Scientist: The target is a DUF4242 domain-containing protein from a Dehalococcoidia bacterium: MPLYRIRRDVGEISQEDLDAASFRAIVCAPQFPGLKWVRSYWDRFGGRLDCIYEAVNAEQLEEHARVSRIPCDEVSEVTEMLPDTYLHG

The starting nanobody, numbered sequentially along its chain, is: QVQLVESGGGSVQPGGSLRLSCVVSGYTIIGFGIGWFRQVPGKGLEWVSGIRVRSGTTYYADSVKGRFTISQDNAKNTVYLQMNSLKPEDTAMYYCAAARFGRYYSDATGYWGKGTQVTVSS

A model of the two together, with the target as the first chain:
Amino acid sequence: MPLYRIRRDVGEISQEDLDAASFRAIVCAPQFPGLKWVRSYWDRFGGRLDCIYEAVNAEQLEEHARVSRIPCDEVSEVTEMLPDTYLHG
Amino acid sequence: QVQLVESGGGSVQPGGSLRLSCVVSGYTIIGFGIGWFRQVPGKGLEWVSGIRVRSGTTYYADSVKGRFTISQDNAKNTVYLQMNSLKPEDTAMYYCAAARFGRYYSDATGYWGKGTQVTVSS
């Protein structure tokens, strides 16, 4: 399954509003077969959330964001790099 | 199986009140985030309110803050939405939704009820 990074410009979002957005993302996900939230990174001072998802394509993630009412400012297909791949022979 | 059943919908005049209930079966609600969405026919879903049952933390959309109150009764495995000062714009089908959180967020699972109609009109 392709892996995607979603940039979400969230600004000065509170923890409470971020938790509410996470709840919406989870309950809306079953409408999108193959879509799976992997992890997210919250840059509090930068006002940005980077979310890592598995999805069939970028359009699936854009529609999930629309239904979930969460920002979706950029979607890019990515490849995960892990230190274990490079540190163990 | 986790199942959610909404009730308490109906017709009221502007300024009136209704209390919605969401009864959960199949699991205790302790490990869930539970909340309410609404939909006007032909429009997208709108998130309304949510509660993290374990902590009791509540969340509200700006359009309902100060008018709606979400609460829980863990002994009855039920979440409530008290809707006060209702406006015609609140007319919608209201859905209860639950997210079960695992030890890791990758274990999370979402569930939905079938909805209860709320109509606010003169």

Colleague: All structures and binding effects here are computed predictions, not measurements.

Scientist: The first mutant combines A99W, Y105V and A108I in the binder's CDR3. A99 touches target F23 and I26, Y105 touches target R39, and A108 touches target I26. Is predicted binding better, worse or the same?

Colleague: Worse, so the starting design remains the parent. No reliable pose emerges. Larger side chains may crowd the target helix, but no single replacement can be blamed.

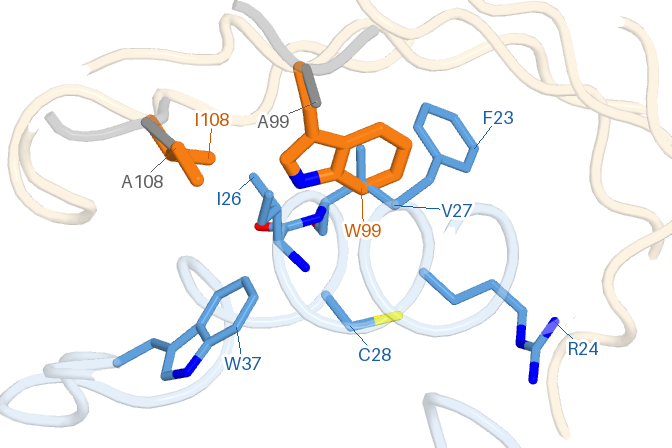
A99W and A108I are overlaid on the parent's pose, old side chains gray and new orange, with target F23, R24, I26, V27, C28 and W37 blue. Throughout, dashed lines are the polar contacts of just the one model drawn; some don't hold up in repeat predictions, and the text doesn't count them.

Scientist: In CDR1, G33 only grazes target F23. Where does G33I land relative to the parent?

Colleague: Above it in the predictions, and it becomes the parent. Isoleucine rests against target D19 and F23, probably filling space that glycine leaves beside the aromatic ring.

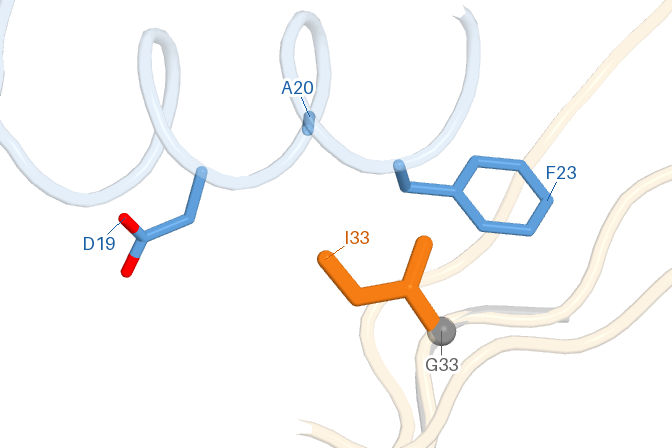
G33I is shown near target D19, A20 and F23, with the old binder overlaid on the new pose.

Scientist: In CDR3, A97 touches target V27, while Y105 now hydrogen-bonds to target D19 and contacts S22 and W37. Do A97T and Y105V together improve or spoil binding?

Colleague: They are predicted to spoil it and are dropped. Threonine still meets target V27, but valine keeps only W37. Losing tyrosine's reach and hydroxyl may matter, though its effect isn't isolated.

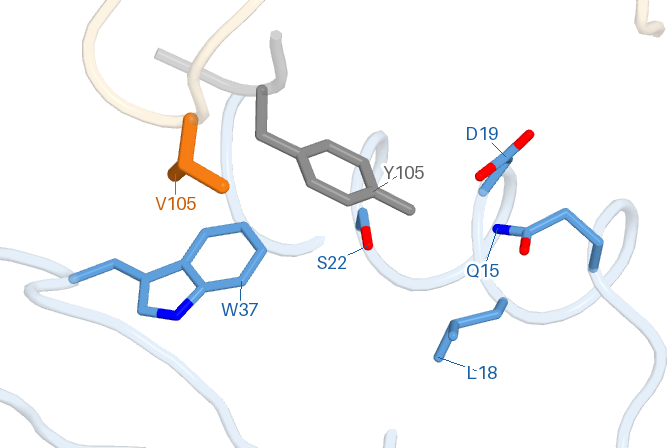
Y105V is shown with target Q15, L18, D19, S22 and W37.

Scientist: Binder I33 lies against target D19 and F23. Is I33A harmful or helpful?

Colleague: Very harmful in the model, so isoleucine stays. The pose is uncertain; a methyl group is probably too short to cover the target's ring.

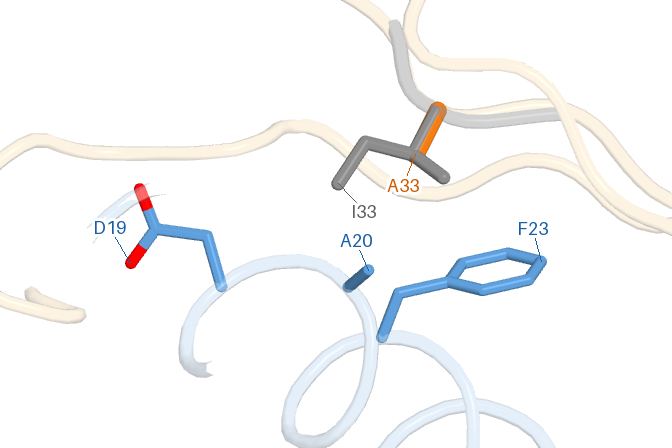
I33A is overlaid on the parent's pose near target D19, A20 and F23.

Scientist: I33G changes that same residue, alongside T109I at a CDR3 position with no consistent target contact. Better, worse or the same?

Colleague: Far worse by prediction, with no dependable pose, and both are discarded. This fits a need for bulk at 33, although T109I may contribute.

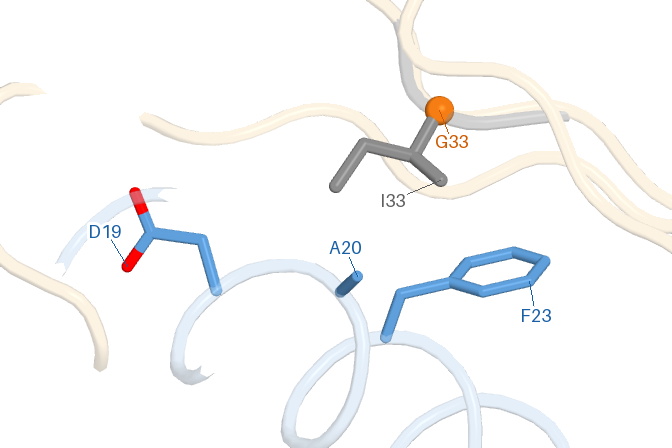
I33G is overlaid on the parent's pose near target D19, A20 and F23.

Scientist: Next door in CDR1, I34 scarcely reaches target F23. Where does I34T land?

Colleague: Below the parent in predicted binding, so I34 stays. Threonine is equally peripheral, while contacts shift elsewhere. This position usually faces a nanobody's core, so a polar residue may unsettle the loop's support.

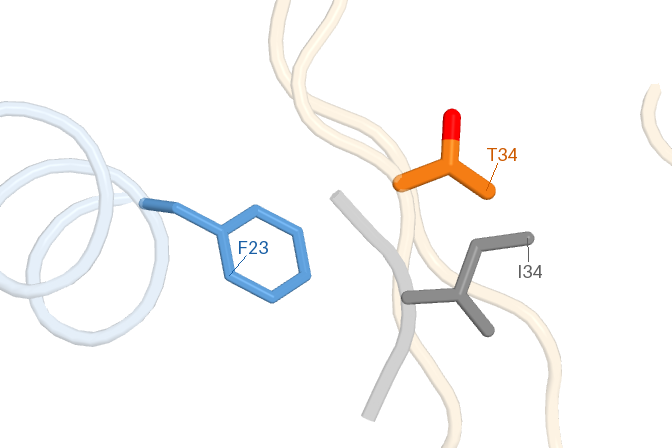
I34T is shown beside target F23.

Scientist: In CDR2, R52 touches target E16 and forms a salt bridge with D19. Does R52H tend to improve or spoil binding?

Colleague: It tends to improve predicted binding and is carried forward. Histidine keeps the E16 contact without the salt bridge, and binder A97 gains target F23. A compact ring may fit better than flexible arginine, even beside acidic residues.

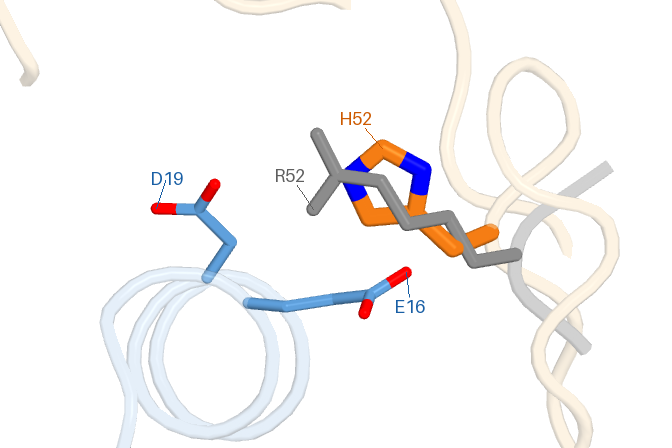
R52H is shown with target E16 and D19.

Scientist: G110 in CDR3 brushes target I26 and V27. Is G110A harmful or helpful?

Colleague: Neither; it is modelled as roughly neutral, and the parent stays. Alanine just skims target I26. Binder L45 loses target V67, and binder W112 loses its hydrogen bond to the target's V27 backbone, apparently at little net cost.

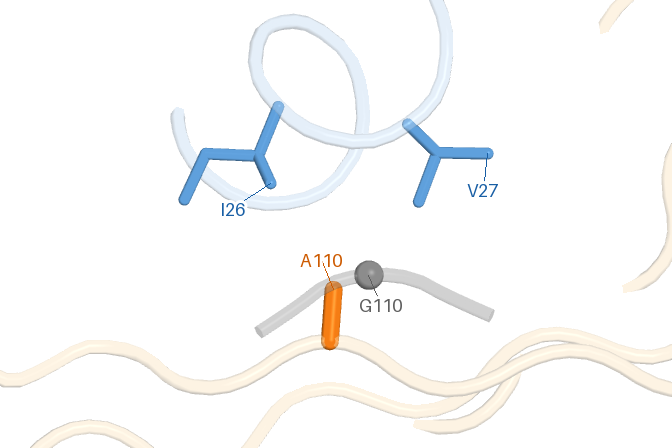
G110A is shown with target I26 and V27.

Scientist: A99M comes with Y104W in CDR3. A99 now touches target F23, and Y104 has no stable contact. Is this mutant better, worse or the same?

Colleague: Better, as computed, and both enter the parent. Methionine spans target F23 and I26, while W104 finds no steady partner. Binder framework residues L45 and W47 gain hydrogen bonds through their backbones to target Q31 and V67, respectively. Flexible, nonpolar methionine plausibly suits the hydrophobic patch, but the two replacements aren't separated.

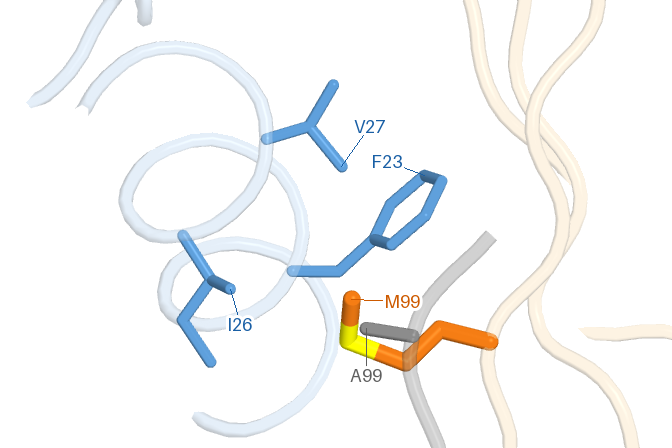
A99M is shown with target F23, I26 and V27.

Scientist: Consider G35R in CDR1 with S55H and Y59H in CDR2. G35 hardly meets target F23, S55 hydrogen-bonds to target E16, and Y59 hydrogen-bonds to target D17 and touches A20. Where does this land?

Colleague: Far below the parent in the predictions, so none is kept. No trustworthy pose emerges. Arginine may force charge and bulk into a tight space, and the histidines may disrupt the hydrogen bonds.

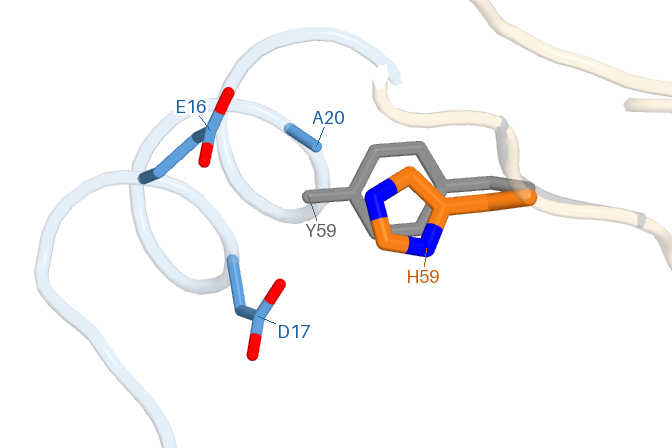
Y59H is overlaid on the parent's pose near target E16, D17 and A20.

Scientist: I34D and S55R change the binder residues that graze target F23 and hydrogen-bond to target E16, respectively. Do they improve or spoil binding?

Colleague: They are expected to spoil it badly, and the parent stands. The pose is unresolved. Arginine might seem suited to a glutamate, but it may be too long here, or a buried aspartate may outweigh any benefit.

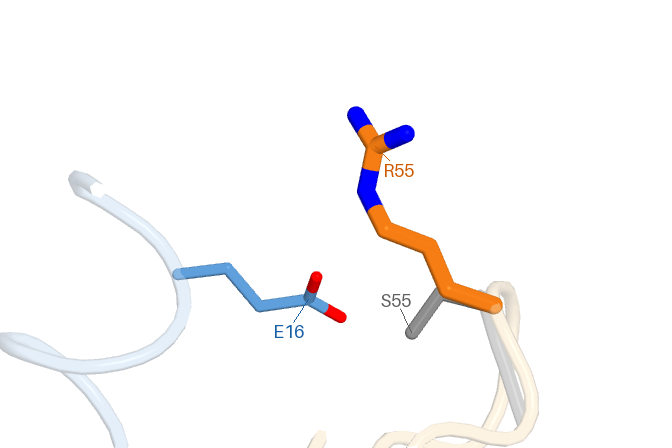
S55R is overlaid on the parent's pose near target E16.

Scientist: In CDR3, A98 has only marginal contact with target F23, while F101 rests on target D19 and F23. Is A98V with F101W harmful or helpful?

Colleague: Strongly harmful by prediction, so both are dropped. Without a credible pose, crowding from either larger side chain is only a guess.

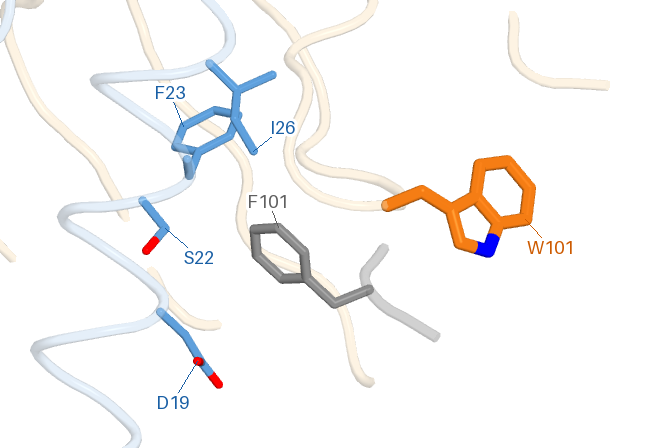
F101W is overlaid on the parent's pose near target D19, S22, F23 and I26.

Scientist: Another mutant combines H52Y, F101P and G110A. Binder H52 now hydrogen-bonds to target E16, F101 touches target D19 and F23, and G110 has no steady contact. Better, worse or the same?

Colleague: Better in the model, and all three join the parent. Tyrosine contacts target E16 and D19, hydrogen-bonding to the latter. Proline keeps only D19, alanine grazes target V27, and binder W104 gains target W37. Tyrosine's hydroxyl may suit the acidic patch and proline may stiffen CDR3, but neither can be credited alone.

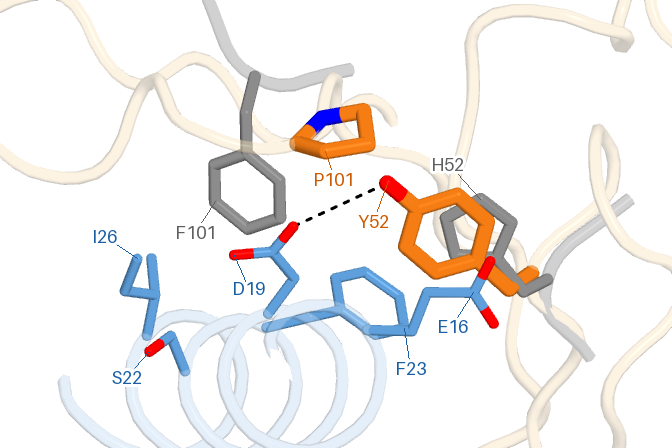
H52Y and F101P are shown with target E16, D19, S22, F23 and I26.

Scientist: Binder M99 sits against target F23 and I26. Where does M99W land?

Colleague: Far below the parent in predicted binding, so methionine stays. Tryptophan keeps both contacts and adds target D19 and S22, while binder E46 loses target V67. Touching more need not mean fitting better: the rigid ring may strain a space that methionine can adapt to.

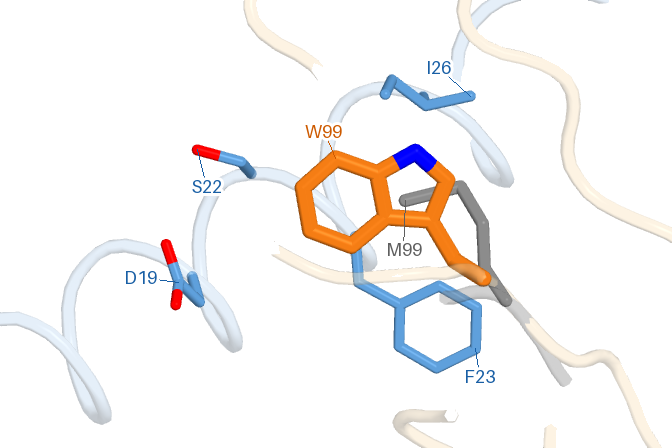
M99W is shown with target D19, S22, F23 and I26.

Scientist: Binder A98 still only skims target F23. Does A98Q improve or spoil binding?

Colleague: It sharply spoils predicted binding and is discarded. The contacts are essentially unchanged and don't explain this. Glutamine may fit poorly within the nanobody at the base of CDR3.

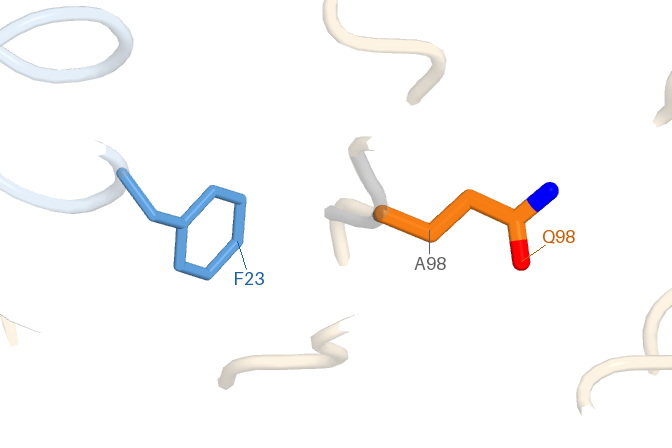
A98Q is shown beside target F23.

Scientist: Binder I33 still contacts target D19 and F23. Is I33R harmful or helpful?

Colleague: Very harmful, as modelled, with no reliable pose, so I33 remains. Arginine could in principle pair with the aspartate, but nonpolar packing on the phenylalanine seems to matter more.

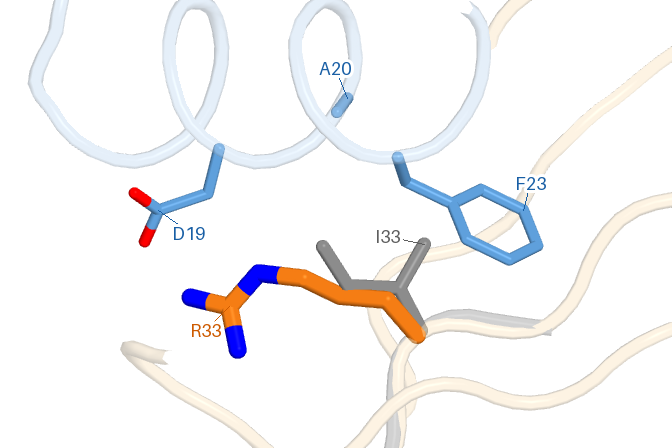
I33R is overlaid on the parent's pose near target D19, A20 and F23.

Scientist: Which design is best overall?

Colleague: The one carrying G33I, R52Y, A99M, F101P, Y104W and G110A. It has a confidently modelled interface and is predicted to bind far better than the start: QVQLVESGGGSVQPGGSLRLSCVVSGYTIIGFIIGWFRQVPGKGLEWVSGIYVRSGTTYYADSVKGRFTISQDNAKNTVYLQMNSLKPEDTAMYYCAAMRPGRWYSDATAYWGKGTQVTVSS

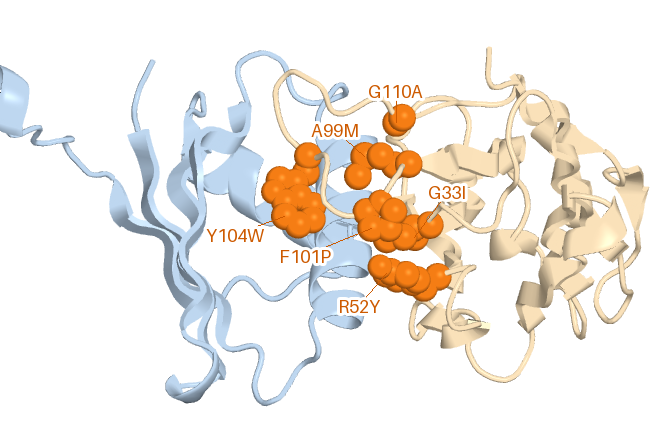
The final complex shows the target pale blue, the binder pale orange and side chains changed from the start as orange spheres.

Scientist: What does this target want from a binder?

Colleague: The predictions favor well-fitted nonpolar cover over target F23, I26 and V27. Isoleucine at binder position 33 has the clearest support, joined by flexible M99, small A97 and the framework aromatics F37 and W112.

Against the target's acidic E16, D17 and D19, they favor neutral hydrogen-bond donors: binder Y52, S55, T57 and Y59. Binder L45, E46 and W47 hold the edge formed by target Q31, V67 and R69. Binder P101 and W104 add packing, though both are supported only in combinations.

They disfavor tiny or positively charged residues at binder position 33, polar ones at 34, larger ones at 98 and tryptophan at 99. Adding arginine merely because the target surface is acidic finds no support.